# Designing a minibinder against the putative acetyltransferase YdaF

The binder covered a patch of strands and adjoining loops on YdaF, a putative ribosomal N-acetyltransferase from Thermomonosporaceae. This surface mixed charged side chains with small polar and nonpolar ones, and the 65-residue binder lay against it with two helices. Nothing here was made or tested, so all structures and outcomes are computed predictions.

Target: MAMTTPARFVHSLGPDAALLLRTPAIAEAFHELLAANQERLARWDPGACPVPLTLENTRARLETNLRAALDGTQVPVAIATPRPGGWRLVGAANLRVSGRSGEVGYWIDAGHEGRGLVTRTVAVLLDHGFGTLGLQRVILSTAAANHRSRAVADRLGFTLIAGPDRPPAEVVYRLLAGEWTGALSG

Starting binder: DRELFEELILQLVQVLVDSGDEDYKRQLAQIIFKHMSKYYRENGRVLGREEFQRQLRELIERVQQ

Computed backbone of the complex, before any changes:
């Protein structure tokens, strides 16, 4: 119940999913999504949760996300699946923008892995970043041990540019505008 | 692990020095700062901006030798 929200500013990923702009309008559902994934996010994505994790702090984070989106410095989205009366939130992604460079991050609820949702999400962000925003490159950082995140980077054509390929190292990937082959219909 | 951290940083600095794009160099510097700051915090220290700039200059010189 709490993870279901009606929303505005929806971008379709196809019949099974959509992206919602992260705004305070989804605060209750997004807070419940964070709470359900708190332990795993602390391990793999330690900036993802407000500290302390409260609805108030979640709403404040979403207000910051909205301001950054309006300023053109972030494209912060939630990943959602349809349900009666609205949307179930299942993950999140963000494209942070500085000049002609971007940095992308993402995570998804463990129960929704393996459906291509992250790959489709990041593809949409890359289309927006390279096409609409005119970015020249996008960077992605992740742990060497985070094989699911690395598989997303590999599938989308990112190139490993730094970091030893062994735990507990961090690795950094890059995708150049000229390497991106264009939108994928979801 | 200090060795793995140093390997990551030196590889990022190499990418930075090889770039001819000033906007990309700024992004790479921000990424390097993020990783170095994380390493410092894990060792009970805070990396200041002035110290970072000094260390970045030294790292740039090191990879160009």
């Amino acid at each position: 119940m709490a993870m279901t929200t009606p929303a505005r500013f929806v971008h379709s990923l196809g019949p099974d999913a959509a992206l919602l702009l992260r705004t305070p309008a989804i605060a209750e559902a997004f807070h419940e999504l964070l709470a359900a994934n708190q332990e795993r996010l602390a391990r793999w994505d330690p900036g993802a949760c407000p500290v302390p994790l409260t609805l108030e702090n979640t709403r404040a984070r979403l207000e910051t996300n909205l301001r950054a989106a309006l300023d053109g410095t972030q494209v912060p989205v939630a990943i959602a699946t349809p349900r009666p009366g609205g949307w179930r939130l299942v993950g999140a992604a963000n494209l942070r923008v500085s000049g002609r460079s971007g940095e992308v991050g993402y995570w998804i609820d463990a129960g929704h892995e393996g459906r291509g949702l992250v790959t489709r999400t990041v593809a949409v962000l890359l289309d927006h970043g390279f096409g609409t925003l005119g970015l020249q490159r996008v960077i992605l950082s992740t742990a060497a041990a985070n094989h699911r995140s690395r598989a997303v980077a590999d599938r989308l054509g990112f190139t490993l540019i730094a970091g030893p390929d062994r735990p507990p190292a961090e690795v950094v990937y890059r995708l150049l505008a000229g390497e991106w082959t264009g939108a994928l219909s979801g | 692990d200090r060795e793995l951290f140093e390997e990551l940083i030196l590889q990022l600095v190499q990418v930075l020095v090889d770039s001819g794009d000033e906007d990309y160099k700024r992004q790479l510097a921000q990424i390097i700062f993020k990783h170095m700051s994380k390493y410092y915090r894990e060792n009970g220290r805070v990396l200041g901006r002035e110290e970072f700039q000094r260390q970045l200059r030294e790292l740039i010189e090191r990879v160009q030798q």

Each variant was built on the best design so far, the incumbent, and compared with it. Changes always refer to binder residues.

(1) K34M replaced a helix 2 lysine that formed a salt bridge with target E103, close to the like charge of R96. Its predicted effect on binding was a large impairment. No reliable placement emerged, but the lost salt bridge probably outweighed any relief from repulsion.

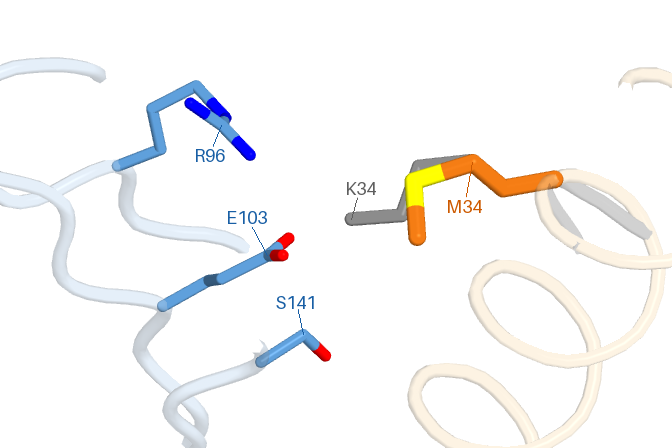
K34M overlaid on the earlier pose near R96, E103 and S141, with the old side chain gray, the new one orange and target residues blue. Only one of the repeated predictions is pictured each time, with dashes for its possible hydrogen bonds; the description keeps to bonds found in a majority of the models.

(2) D1L/L8M changed the N-terminal aspartate, which rested on target P168, and a helix 1 leucine packed against target A162, G163 and E170. This binder was expected to bind less avidly than the incumbent. Its position on the target was uncertain, and neither change could be blamed alone.

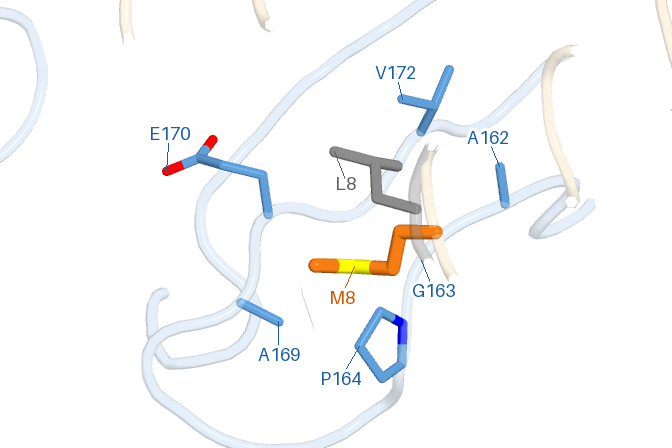
L8M overlaid on the earlier pose near A162, G163 and E170.

(3) Q27R altered a helix 2 glutamine that lay on target S101 and I139 and hydrogen-bonded to the G102 backbone. The complex was predicted to form less readily. No dependable pose resulted; a positive charge may have been unwelcome so near target R100 and R137.

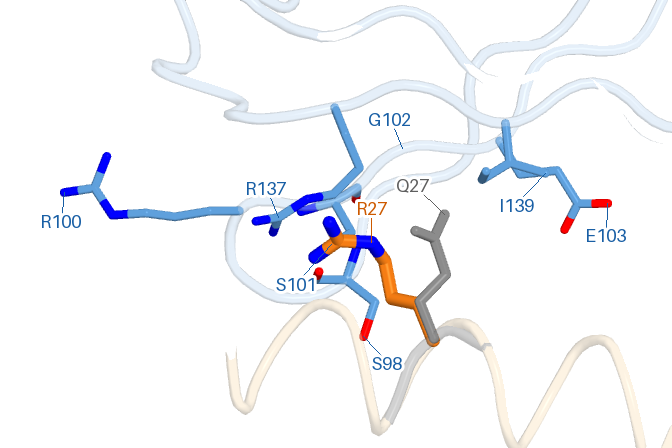
Q27R overlaid on the earlier pose near S101, G102, R137 and I139.

(4) Y24W enlarged a helix 2 tyrosine that leaned on target R137 and R174, hydrogen-bonding to the latter. For predicted binding, the change was detrimental. The new contacts were unresolved, but tryptophan was bulkier and lacked the hydroxyl, so it probably made a poorer partner for the arginines.

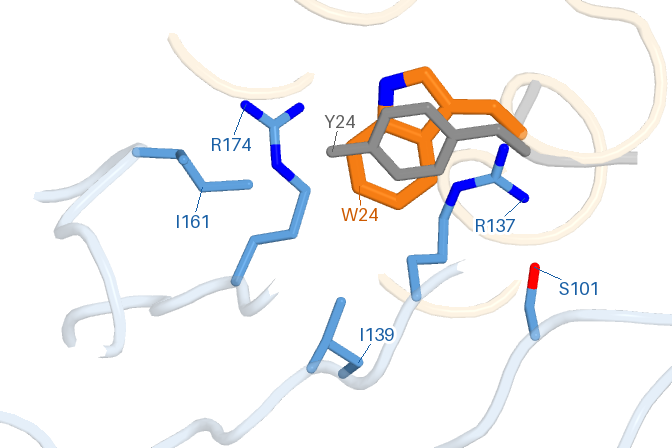
Y24W beside R137 and R174.

(5) L4R/L12M changed two helix 1 leucines, the first lying on target P164, R166, P168 and A169, the second on A162 and V172. The modelled association was about as strong as the incumbent's, which stayed in place. Methionine preserved the old packing. Arginine lost P168 and hydrogen-bonded to the target's P167 backbone, a gain perhaps offset by repulsion from R166.

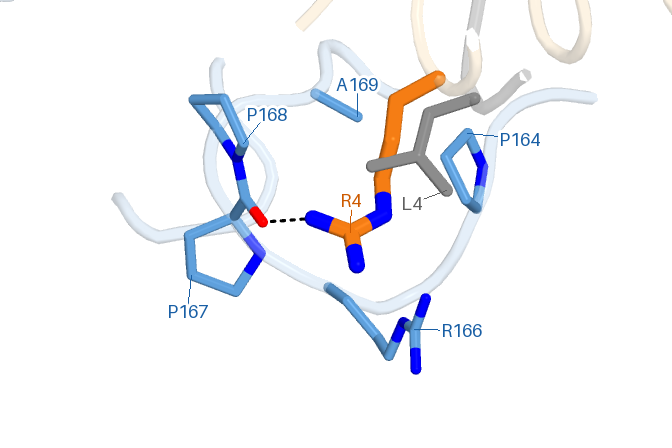
L4R against the loop carrying P164, R166 and P167.

(6) S37V replaced a helix 2 serine with no steady hold on the target. Owing to this change, the predicted complex strengthened, and the variant became the incumbent. Valine made no steady contact either, so the interface did not explain the gain.

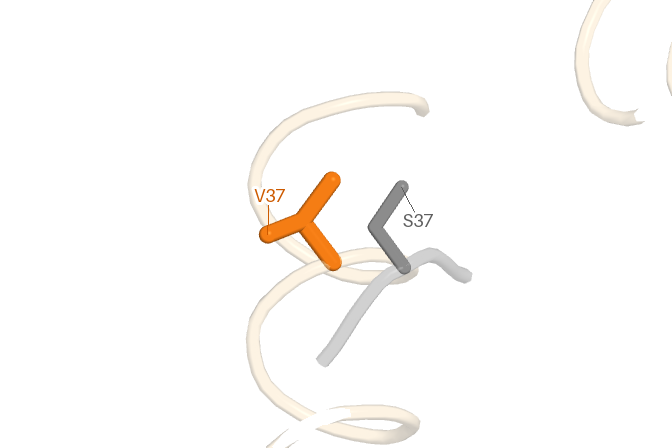
S37V, with no target residue close enough to draw.

(7) D23Y replaced a helix 2 aspartate that, in the incumbent's model, only grazed target G99, R100, S101 and R137. The computed verdict was a severe impairment. The binder could not be placed reliably. A large neutral ring was presumably ill-suited to a spot where a small acid had sat between arginines.

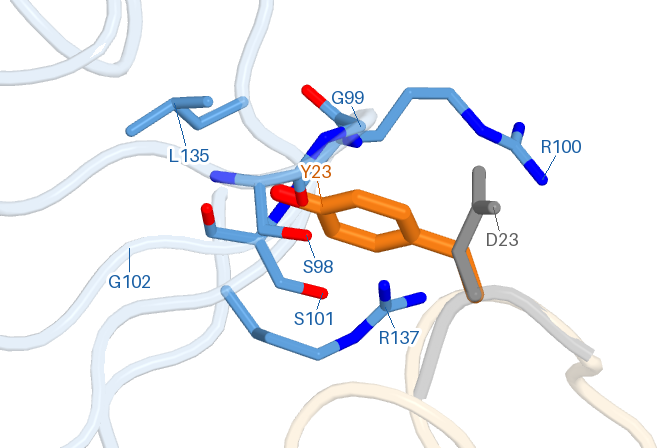
D23Y overlaid on the earlier pose near G99, R100, S101 and R137.

(8) Q11T/Q27N shortened two glutamines. Binder Q11, in helix 1, touched target A162 and hydrogen-bonded to the G163 backbone; binder Q27 packed on target S101 and I139, with hydrogen bonds to S101 and the G102 backbone. The variant was expected to bind far less avidly. No clear pose emerged, and either shorter side chain might have failed to reach its partners.

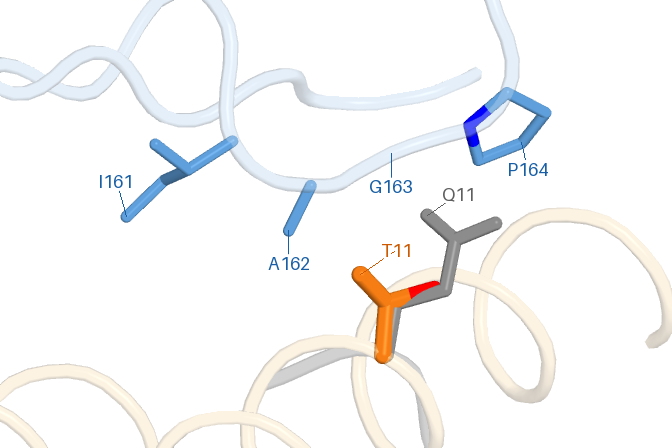
Q11T overlaid on the earlier pose near A162 and G163.

(9) R41F changed a helix 2 arginine that just brushed target P46. The complex was predicted to form less readily. Phenylalanine found no lasting contact, and the distant salt bridge between binder E7 and target R166 disappeared, for reasons the contacts left unclear.

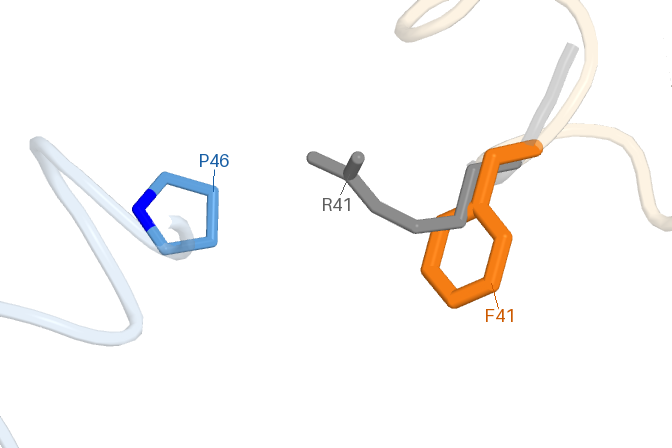
R41F near P46.

(10) Y24E put an acid in place of the tyrosine that packed on target R137 and R174 and hydrogen-bonded to R174. For predicted binding it was greatly beneficial, and it joined S37V in the incumbent. Glutamate still lay against R137 and now formed a salt bridge with R174. Taken with Y24W, this suggested that the arginines favored an opposite charge over an aromatic ring.

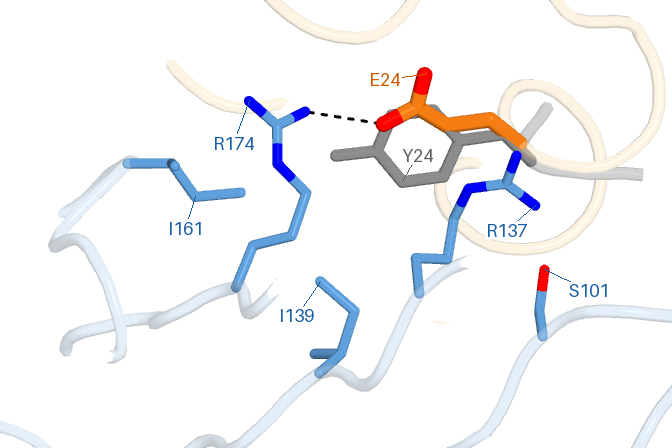
Y24E beside R137 and R174.

(11) Q11I replaced the helix 1 glutamine that rested on target A162 and hydrogen-bonded to the G163 backbone. The modelled association was far weaker, and no trustworthy pose was found. Isoleucine could not make that side-chain hydrogen bond, whose loss may also have hurt the variant containing Q11T.

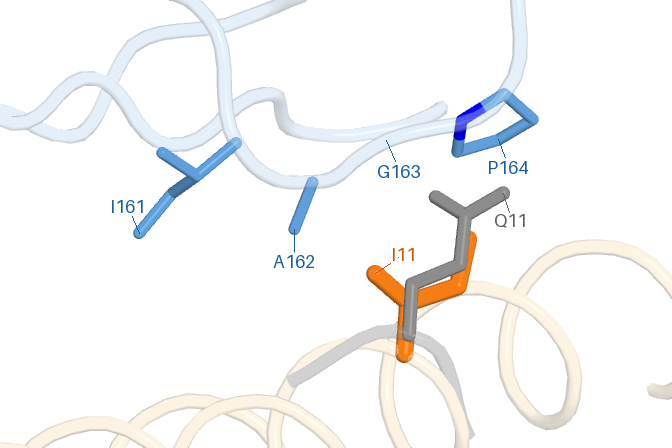
Q11I near A162, G163 and P164.

(12) E7V changed a helix 1 glutamate whose only contact in this incumbent was with target P164. The predicted complex weakened sharply. The binder adopted a different pose, with valine against target V10 and H11. A nonpolar side chain here may have favored another patch, though one lost contact hardly explained the move.

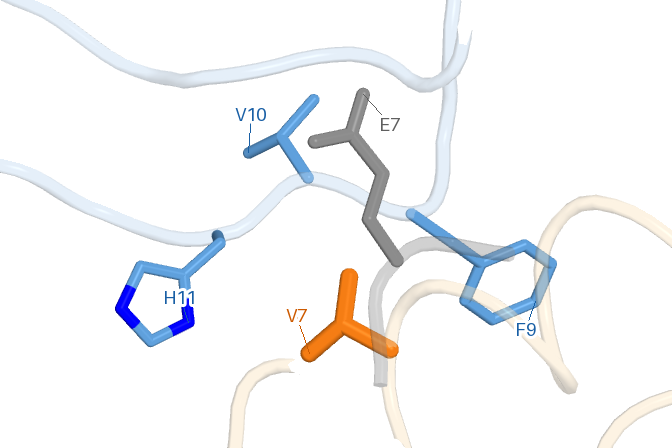
E7V near target F9, V10 and H11, with the old binder laid onto the variant's pose.

(13) E7M gave the same position, against target P164, a longer nonpolar side chain. The prediction was a large impairment, with no settled pose. Since both valine and methionine fared badly, charge or polarity probably mattered here, perhaps through the nearby target R166.

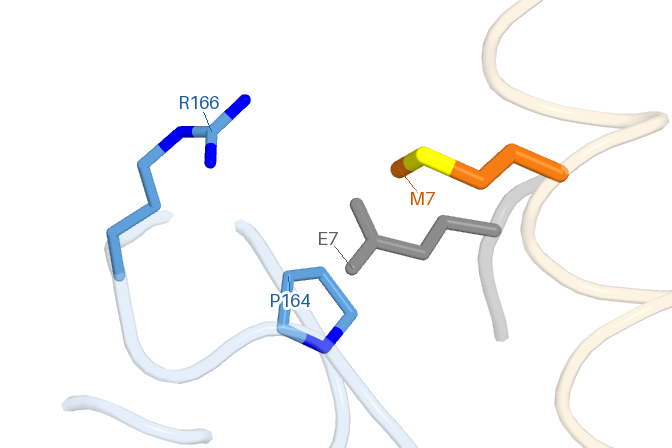
E7M overlaid on the earlier pose near P164 and R166.

(14) D23N neutralized the aspartate, which in this incumbent formed a salt bridge with target R137 and hydrogen-bonded to S101 and the backbones of R100 and S101. The binder was expected to bind much less avidly. Asparagine only skimmed S101 and R137, although binder Q27 gained a hydrogen bond to S101. Because the shape had hardly changed, this result and D23Y together pointed to a need for the charge.

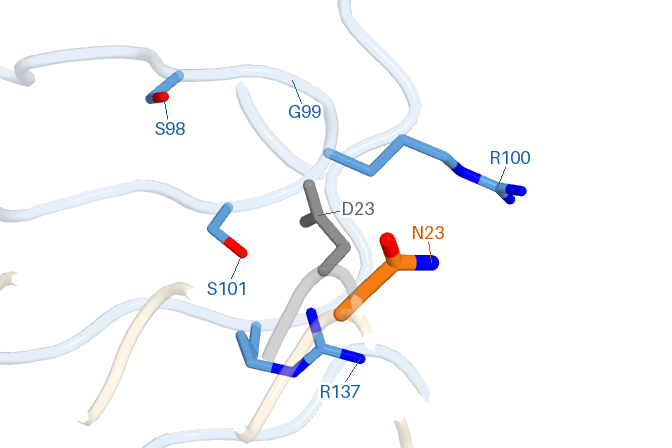
D23N beside R100, S101 and R137.

(15) L12V shortened the helix 1 leucine packed on target A162 and V172. The complex was predicted to form far less readily. Valine scarcely reached either residue, the pose shifted, and binder D1 lost target P168 while binder D23 lost its hydrogen bonds to S101. Reach seemed important, consistent with methionine having kept the packing.

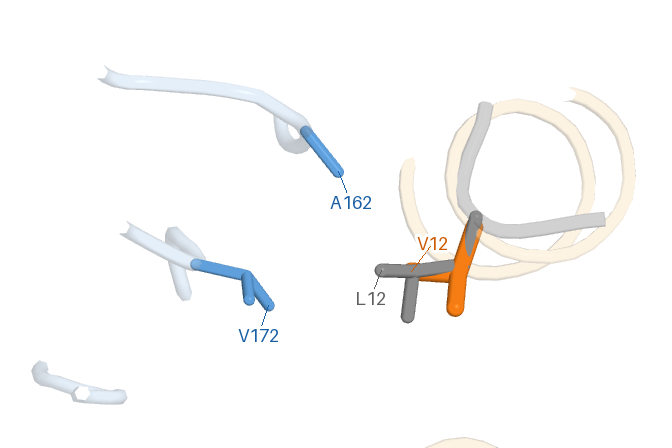
L12V facing A162 and V172.

(16) V15I enlarged a helix 1 valine that touched target I161. For predicted binding it was neutral, and it was not carried forward. Isoleucine met the same residue, so the extra carbon apparently added little.

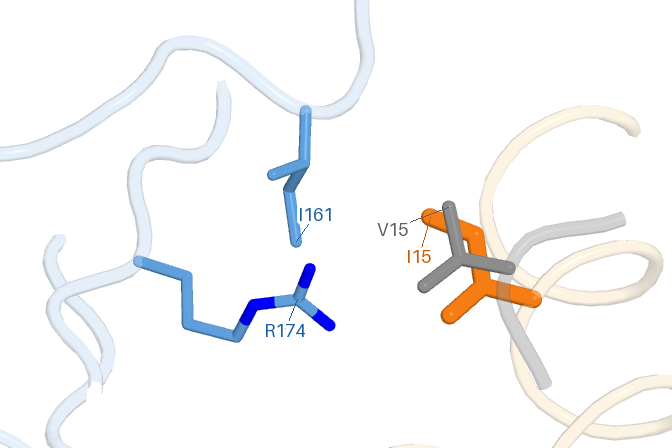
V15I near I161 and R174.

(17) L4G/Q27F removed the leucine side chain lying on target P164, R166, P168 and A169, and replaced the glutamine that packed on S101 and I139 and hydrogen-bonded to the G102 backbone. The modelled association was stronger, and both changes entered the incumbent. Glycine kept only faint contact with its loop, while phenylalanine spread over target R96, S98, S101, G102, E103 and I139. Binder Q30 gained a hydrogen bond to target S98, and binder K34 now packed on E103. The broad ring contact was a plausible cause, but neither change was tried alone.

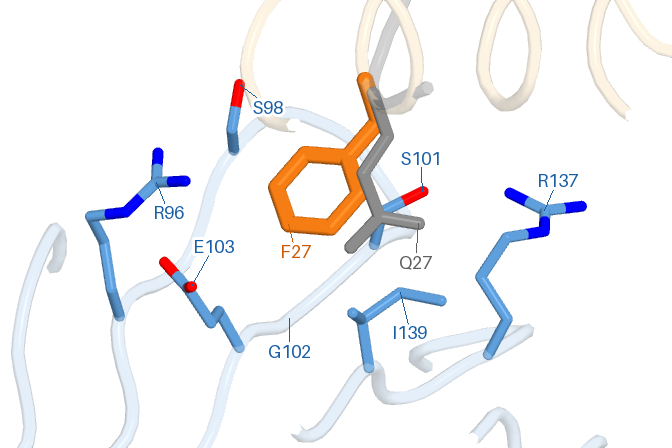
Q27F among R96, S98, S101, G102, E103 and I139.

(18) E7K/E24Q reversed the charge resting on target P164 and neutralized the glutamate that now formed salt bridges with both R137 and R174. Owing to the pair, the predicted complex weakened. Lysine still touched P164, and glutamine lay on R137 with a hydrogen bond to R174, but both salt bridges were gone, as was the packing of binder K34 on target E103. Losing acids near arginines likely hurt, though the two effects could not be separated.

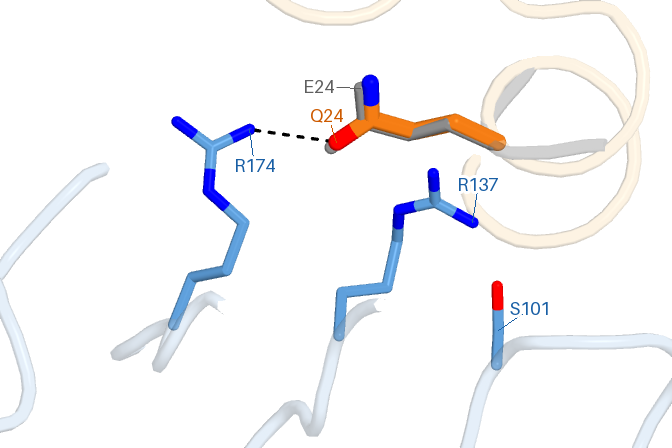
E24Q beside S101, R137 and R174.

The best design was variant 17, carrying L4G/Y24E/Q27F/S37V. It was predicted to bind far better than the starting binder, with a confidently modelled interface.

Final binder: DREGFEELILQLVQVLVDSGDEDEKRFLAQIIFKHMVKYYRENGRVLGREEFQRQLRELIERVQQ

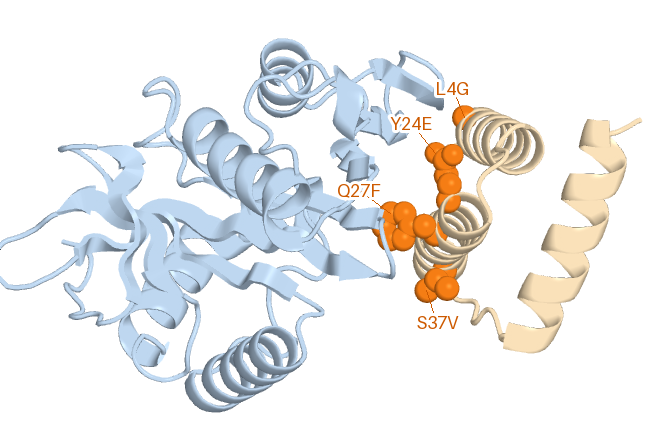
The whole final complex, with the target pale blue, the binder pale orange and side chains differing from the start as orange spheres.

The predictions favored a binder that answered the target's charges. On helix 2, this meant acids at positions 23 and 24, facing target R137 and R174, and lysine at 34, facing E103. Phenylalanine at 27 covered the surface around target G102 and I139, although its benefit was seen only together with L4G. Binder D21 and K38 also formed salt bridges, with target R100 and R137 and with E170 respectively, but were never varied.

On helix 1, the predictions favored glutamate at 7, glutamine at 11 to reach the target's G163 backbone, and a nonpolar side chain at 12 long enough to meet A162 and V172. Position 15 accepted valine or isoleucine, and position 4 appeared tolerant in paired changes. Valine at 37 helped without an evident contact. The choices to avoid were neutral residues at 23, nonpolar replacements at 7, 11, 34 or 41, a shortened side chain at 12, tryptophan at 24 and arginine at 27.